The target is a recombinase from unclassified Acidithiobacillales: MVGKTAPIKVSHRQRFKIIKEAIGCLPCACVGYLDVHTSIEHVTDAGRRLEGEHDATIGLCAWHHFGTCHPGRTRQWMSGEFGPSLAWGRRVFEEHFGDEVTVLLPLQDLVIGWYLESPWPDYTMPRNIARKLRIEWIELNHAYTTRSSEA

The starting design is a 63-residue minibinder: MKYAKGLKVKKEEHQTKKGIFTEEFYFDKKDNLKLYVLTLKKRKYYIFFYKNGRIKAIRMEKV

Backbone model:
Amino acid sequence: MVGKTAPIKVSHRQRFKIIKEAIGCLPCACVGYLDVHTSIEHVTDAGRRLEGEHDATIGLCAWHHFGTCHPGRTRQWMSGEFGPSLAWGRRVFEEHFGDEVTVLLPLQDLVIGWYLESPWPDYTMPRNIARKLRIEWIELNHAYTTRSSEA
Amino acid sequence: MKYAKGLKVKKEEHQTKKGIFTEEFYFDKKDNLKLYVLTLKKRKYYIFFYKNGRIKAIRMEKV
């Protein structure tokens, strides 16, 4: 119980809401399909959850997350239309969309940050906090070197 | 690039420990952000906005 899953904070609930309601599946968005129904993927580095695990999340649809094809479509057709699924090979997925840890996670944070910096009635956060998160995003681009080879 | 026609442009370059990334901000004449372009690790990510600031579309291309 304690030490395995961090508590969900208010900011995490807001993050998940923005992902599910405004952005959708991030790889789908990258190929031109915004607001595709999505689940929350907890990004890992070499099988380990990152510090602040609920902040290390991106939206992935059933295809990109689990390899589930649309009705009547083959994996080839899905891959051609939406790009590769993470389920069928992390390396190929990351060669196409960028590394989950160093590219996609920061991209997710950036997109969320734009909603947090907007004068939206439903999504408010002080701009200095959103700007700080963006700066931290830039710094984290290289900060995920864990001792996974030994741990 | 054709998405930027007729827009005001602000470009920023950021040096990090992992290399350089660039940001480009494209505003209409009323200073509404219309397009944001991130260049990172040989990819460009385009984020298009409605006038009210909500995201209209995202695109990616390899560079």
């Amino acid at each position: 119980m304690v030490g395995k899953t961090a508590p969900i904070k208010v900011s995490h609930r807001q993050r998940f809401k923005i992902i599910k309601e405004a952005i959708g599946c991030l790889p789908c968005a990258c190929v031109g399909y915004l607001d595709v129904h999505t689940s929350i993927e907890h990004v890992t580095d070499a099988g380990r959850r990152l510090e602040g695990e609920h902040d290390a999340t991106i939206g992935l649809c059933a295809w990109h997350h689990f390899g589930t094809c649309h009705p009547g479509r083959t994996r080839q057709w899905m891959s051609g239309e939406f790009g590769p699924s993470l389920a069928w090979g992390r390396r190929v997925f990351e060669e196409h969309f960028g590394d989950e840890v160093t590219v996609l996670l920061p991209l997710q944070d950036l997109v969320i940050g734009w909603y947090l910096e907007s004068p939206w009635p439903d999504y408010t956060m002080p701009r200095n906090i959103a700007r700080k998160l963006r700066i931290e995003w830039i710094e984290l681009n290289h900060a995920y070197t864990t001792r996974s080879s030994e741990a | 690039m054709k998405y930027a026609k007729g827009l005001k442009v602000k470009k920023e370059e950021h040096q990090t420990k992992k290399g350089i990334f660039t940001e480009e901000f494209y505003f209409d004449k009323k200073d509404n952000l219309k397009l944001y372009v991130l260049t990172l690790k040989k990819r460009k990510y385009y984020i298009f906005f409605y006038k009210n600031g909500r995201i209209k579309a995202i695109r990616m291309e390899k560079v």

The binder's strands lie across a largely helical site. Hydrophobic target residues, including Leu34, Leu107, Leu110, Val111 and Trp114, are accompanied by polar ones such as Glu95, His96 and Arg134. Every structure and outcome here is computed, and nothing has been measured. Each mutant alters binder residues in the running best, initially the starting design.

## Mutant 1

Q: Lys17 touches target His142, Arg43 hydrogen-bonds to the target backbone at Glu94, Glu95 and His96, and Ile58 rests on target Ala29 and Leu34. What follows from Lys17 to Leu, Arg43 to Trp and Ile58 to Lys together?

A: The mutant ranks far lower and cannot be placed reliably on the target. Burying a charge at position 58 or losing the arginine's hydrogen bonds could be responsible, but the changes are not separated.

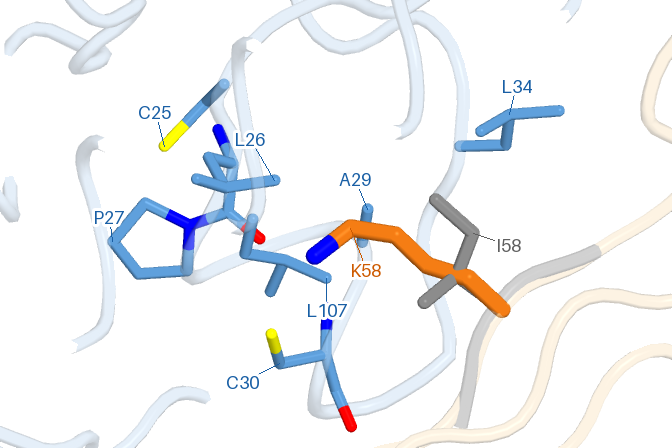
Ile58 to Lys, overlaid on the earlier pose near target Ala29, Cys30 and Leu34, with the old side chain gray, the new one orange and target residues blue. In every panel, a dashed line is a polar contact in that particular model; the text counts only contacts that most of the models share.

## Mutant 2

Q: Tyr36, on strand 3, lies against target Leu110. How does Tyr36 to Met fare?

A: It ranks about the same and is not kept. Methionine reaches target Leu110, Val111 and Trp114, but the binder shifts and its Phe49 leaves Trp114. Gains and losses appear to cancel.

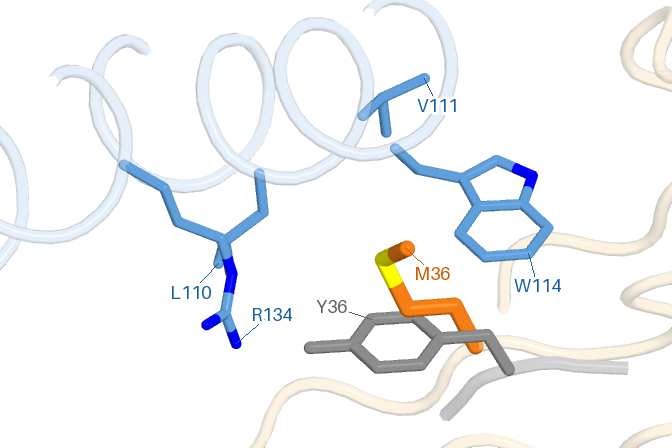
Tyr36 to Met beside target Leu110, Val111, Trp114 and Arg134.

## Mutant 3

Q: Loop residue Asn52 grazes target Trp120. What does Asn52 to Asp do?

A: Predicted binding is essentially unchanged, and Asn52 stays. Aspartate only brushes target Ser118 and Pro119, so its charge probably remains in water.

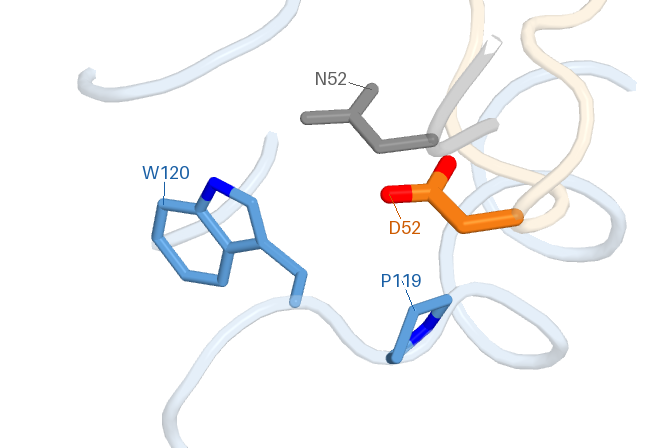
Asn52 to Asp near target Pro119 and Trp120.

## Mutant 4

Q: Ile58, on strand 5, contacts target Ala29 and Leu34. Where does Ile58 to Thr rank?

A: It ranks far lower, with no dependable pose. Threonine is also branched but is smaller and polar, which likely suits this hydrophobic patch poorly.

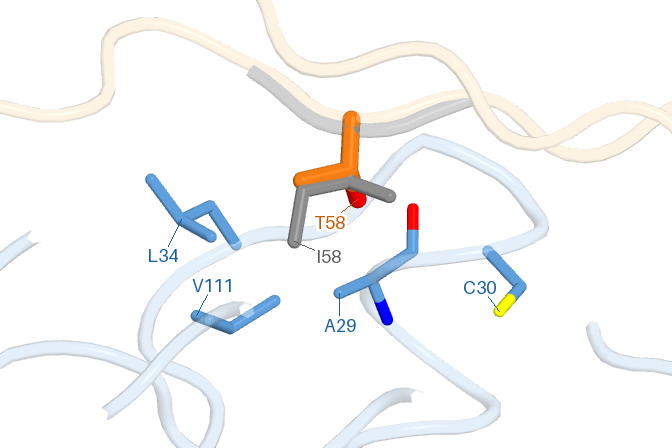
Ile58 to Thr, overlaid on the earlier pose near target Ala29, Cys30, Leu34 and Val111.

## Mutant 5

Q: Glu12, on strand 1, lightly touches target Arg134. What comes of Glu12 to Ser?

A: The ranking hardly moves, and Glu12 stays. Serine makes no lasting target contact, suggesting that the glutamate contributes little in this design.

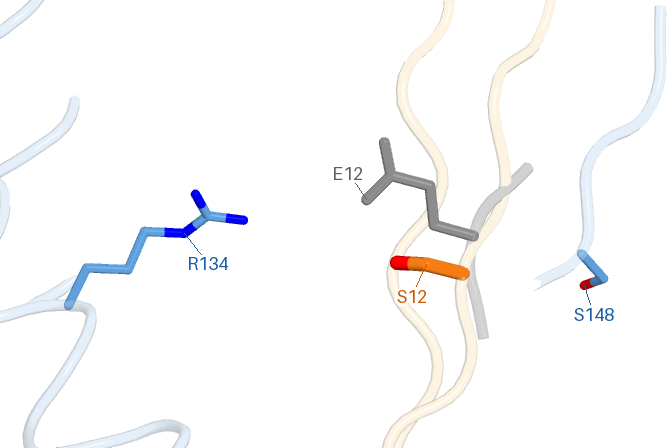
Glu12 to Ser near target Arg134 and Ser148.

## Mutant 6

Q: Leu40 meets target Val103, Asn52 grazes target Trp120, and Lys62 lies against target His96. How do Leu40 to Ala, Asn52 to Tyr and Lys62 to Gly fare together?

A: They are expected to hurt, and the binder's placement becomes uncertain. Alanine may give up packing and glycine may loosen strand 5, though no single change can be blamed.

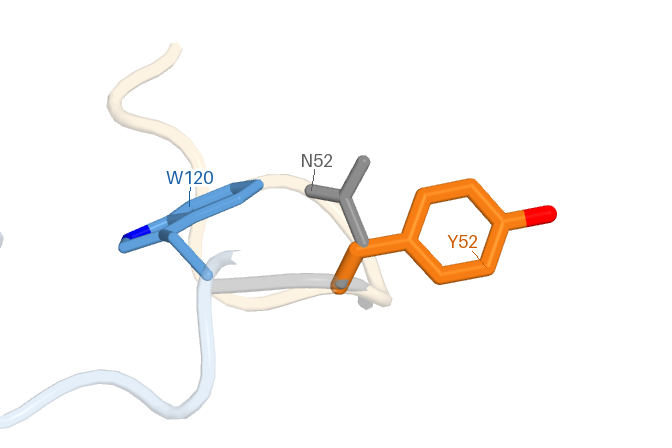
Asn52 to Tyr, overlaid on the earlier pose beside target Trp120.

## Mutant 7

Q: Loop residue Lys17 rests on target His142. What is the effect of Lys17 to Thr?

A: It is expected to make little difference and is not kept. Threonine loses the contact, but the binder shifts and its Thr16 meets His142 instead, perhaps compensating.

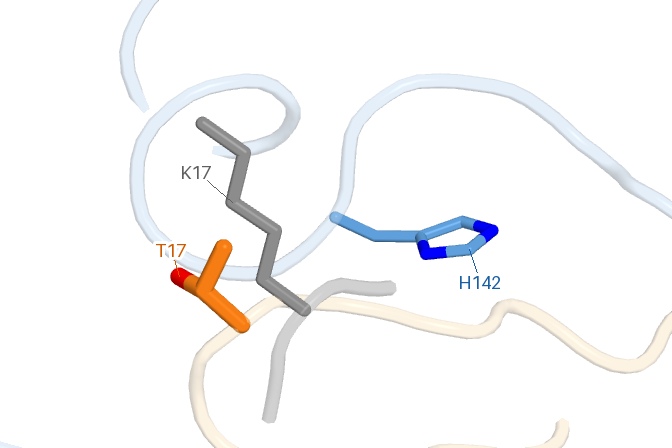
Lys17 to Thr near target His142.

## Mutant 8

Q: Ile47, on strand 4, just reaches target Val111. How does Ile47 to Phe fare?

A: It ranks far higher and becomes the running best. The ring packs against target Leu107 and Leu110, and in the shifted pose binder Ile55 and Ile58 both reach target Ile23. The larger side chain probably fills hydrophobic space that isoleucine leaves empty.

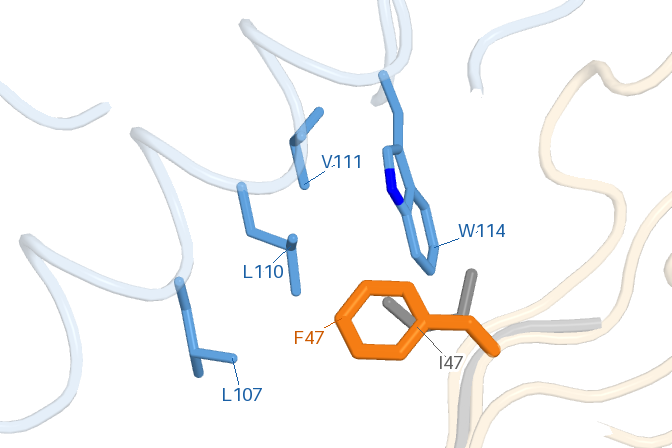
Ile47 to Phe near target Leu107, Leu110, Val111 and Trp114, with the old binder overlaid on the new pose.

## Mutant 9

Q: Val9, on strand 1, has no consistent target contact. What does Val9 to Glu do?

A: It ranks level with the running best and is set aside. Glutamate also stays clear of the target, which likely explains the tolerance.

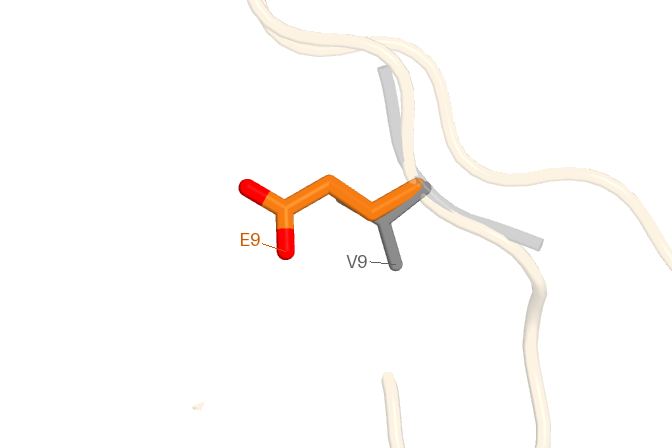
Val9 to Glu, with the old binder overlaid on the new pose and no target residue close enough to draw.

## Mutant 10

Q: Lys11, on strand 1, brushes target Ser148 and Ser149. What follows from Lys11 to Ser?

A: Predicted binding stays about the same, and Lys11 remains. Serine finds no steady partner, so these glancing contacts with the target's tail seem dispensable.

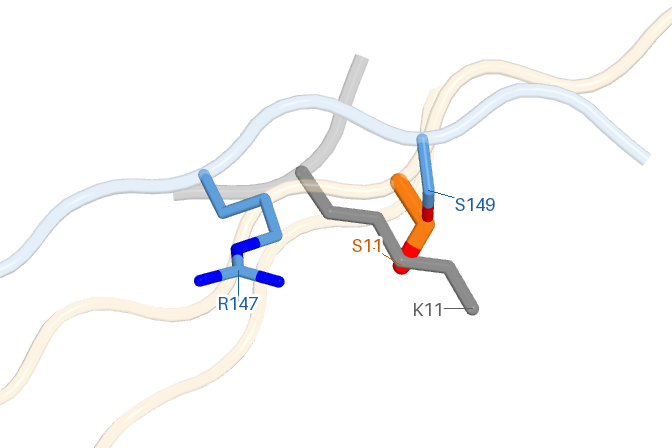
Lys11 to Ser near target Arg147 and Ser149.

## Mutant 11

Q: Phe47 sits against target Leu107 and Leu110. Where does Phe47 to Lys rank?

A: The change is predicted to weaken binding greatly, and no reliable pose emerges. Lysine would put a charge among hydrophobic side chains, probably with nothing to replace the water it sheds.

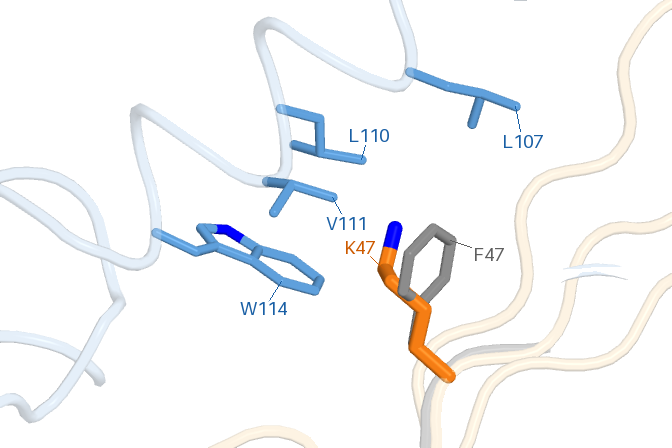
Phe47 to Lys, overlaid on the earlier pose near target Leu107, Leu110, Val111 and Trp114.

## Mutant 12

Q: Arg43, on strand 4, hydrogen-bonds to the target backbone at Glu94, Glu95 and His96, and touches Phe97 and Gly98. What comes of Arg43 to His?

A: It is expected to help and joins Phe47 in the running best. Histidine keeps the bonds to target Glu95 and His96 and packs against His96 and Phe97, while binder Leu40 gains target Trp137. A compact ring that still donates hydrogen bonds may fit more snugly than flexible arginine.

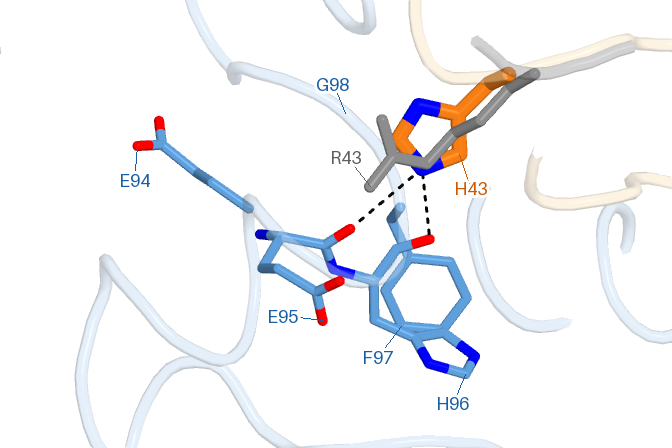
Arg43 to His beside target Glu94 through Gly98, with the old binder overlaid on the new pose.

## Mutant 13

Q: Arg54 skims target Tyr115, Ser118 and Pro119, and Lys62 skims target Glu95 and His96. Met60, on strand 5, shares a backbone hydrogen bond with target Cys30 and packs against Cys30, His96 and Phe97. How do Arg54 to Gln, Met60 to Ile and Lys62 to Met fare together?

A: The mutant ranks far lower. Ile60 retains only the packing on Cys30, and binder His43 loses its bond to target Glu95. Gln54 and Met62 remain marginal contacts, making position 60 the likeliest cause, though it is not isolated.

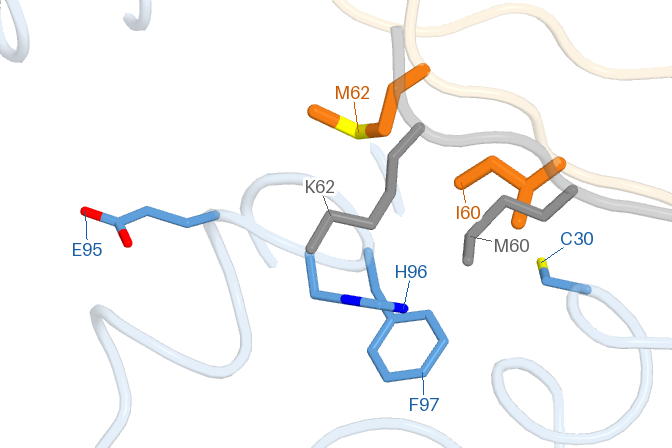
Met60 to Ile and Lys62 to Met near target Cys30, Glu95, His96 and Phe97.

## Mutant 14

Q: Glu12 grazes target Arg134, Tyr36 now rests on target Trp114, and Met60 spans target Cys30, His96 and Phe97. What follows from Glu12 to Gln, Tyr36 to Phe and Met60 to Val?

A: Together they are expected to hurt badly. Gln12 only brushes target Thr146, and Phe36 has no stable contact. Val60 keeps both bond and packing with Cys30 but misses His96 and Phe97. A short, branched side chain again seems unable to span the gap, although the other changes may contribute.

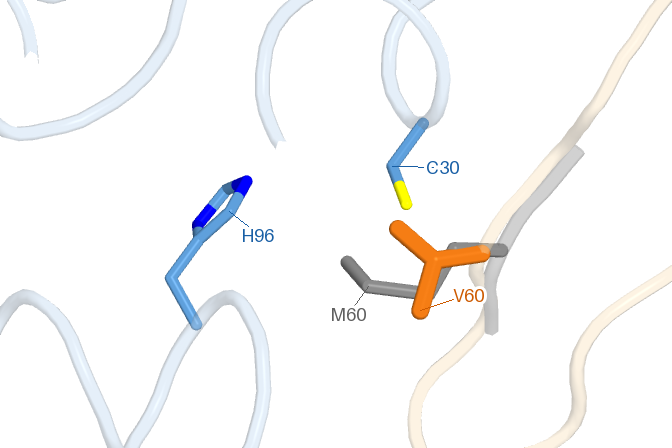
Met60 to Val near target Cys30 and His96, with the old binder overlaid on the new pose.

## Mutant 15

Q: Val9 has no steady partner, Ile58 touches target Ile23, Ala29 and Leu34, and Lys62 skims target Glu95 and His96. What do Val9 to Glu, Ile58 to Met and Lys62 to His do together?

A: They are predicted to strengthen binding, and all three enter the running best. Met58 lies against target Leu26, Ala29 and Cys30, while His62 packs against target His96 and hydrogen-bonds to its backbone. Glu9 has no steady contact and is neutral alone in mutant 9, so the gain probably comes from Met58, His62 or both.

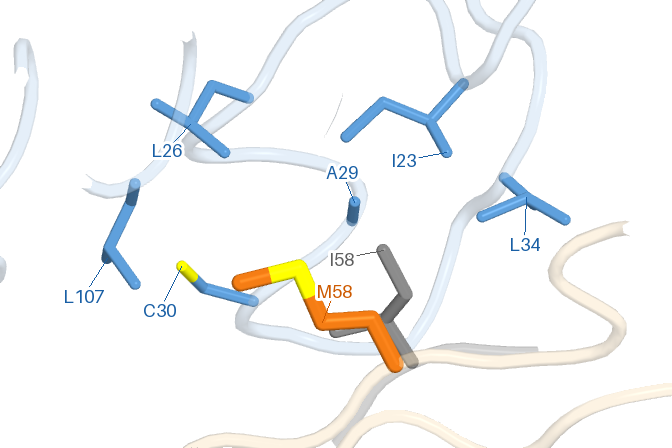
Ile58 to Met among target Ile23, Leu26, Ala29, Cys30 and Leu34.

## Mutant 16

Q: Glu12 now forms a salt bridge with target Arg134, Phe47 contacts target Leu107 and Val111, and His62 bonds to target His96. How do Glu12 to Leu, Phe47 to Ile and His62 to Lys fare?

A: This combination ranks far lower. The salt bridge and hydrogen bond disappear, and Ile47 only grazes target Leu110 and Val111. Mutant 8 suggests that losing the phenylalanine matters, but all three changes may share the cost.

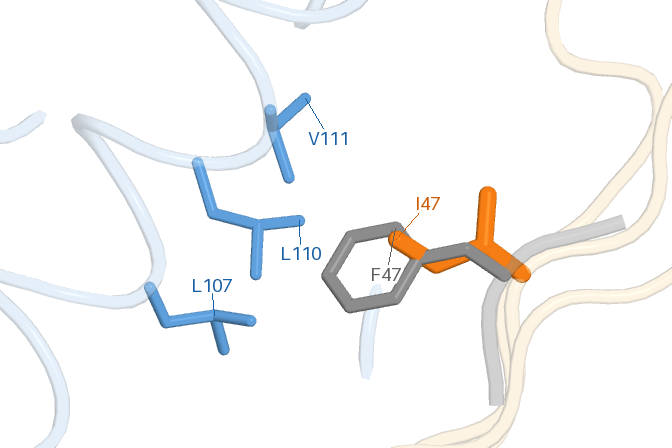
Phe47 to Ile beside target Leu107, Leu110 and Val111.

## Mutant 17

Q: Met58 rests on target Leu26, Ala29 and Cys30. What is the effect of Met58 to Arg?

A: It is predicted to weaken binding sharply, leaving no trustworthy pose. In keeping with the threonine and lysine mutants, this hydrophobic patch appears to reject polar or charged side chains.

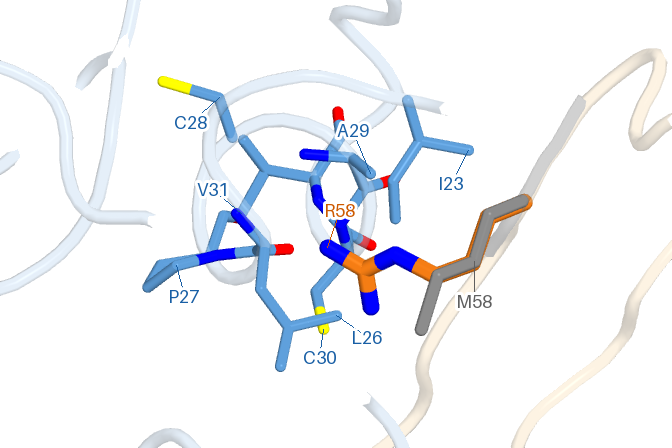
Met58 to Arg, overlaid on the earlier pose near target Ile23, Leu26, Ala29 and Cys30.

## What the predictions favor

The overall best is mutant 15, which ranks far higher than the start. It carries Val9 to Glu, Arg43 to His, Ile47 to Phe, Ile58 to Met and Lys62 to His.

Its sequence is: MKYAKGLKEKKEEHQTKKGIFTEEFYFDKKDNLKLYVLTLKKHKYYFFFYKNGRIKAMRMEHV

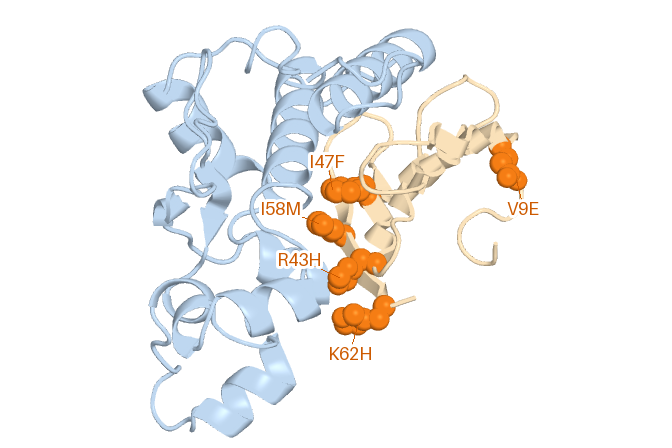
The final complex, with the target pale blue, the binder pale orange and side chains that differ from the start as orange spheres.

The predictions favor a hydrophobic center on binder strands 4 and 5. Position 47 prefers a large nonpolar ring against target Leu107 and Val111. Position 58 suits methionine or isoleucine near target Ala29, and position 60 appears to need methionine's reach from target Cys30 to His96 and Phe97.

Beside this center, the predictions favor side chains that both pack and hydrogen-bond to the target backbone around His96: histidine at 43 and, less certainly, at 62. Binder Tyr45, Phe49 and Ile55 add packing, and Glu23 pairs with target Arg134, but none of these four is varied.

Single changes at binder positions 9, 11, 12, 17, 36 and 52 make little difference. The changes to avoid are lysine or the smaller isoleucine at 47, polar or charged residues at 58 and, probably, short branched residues at 60.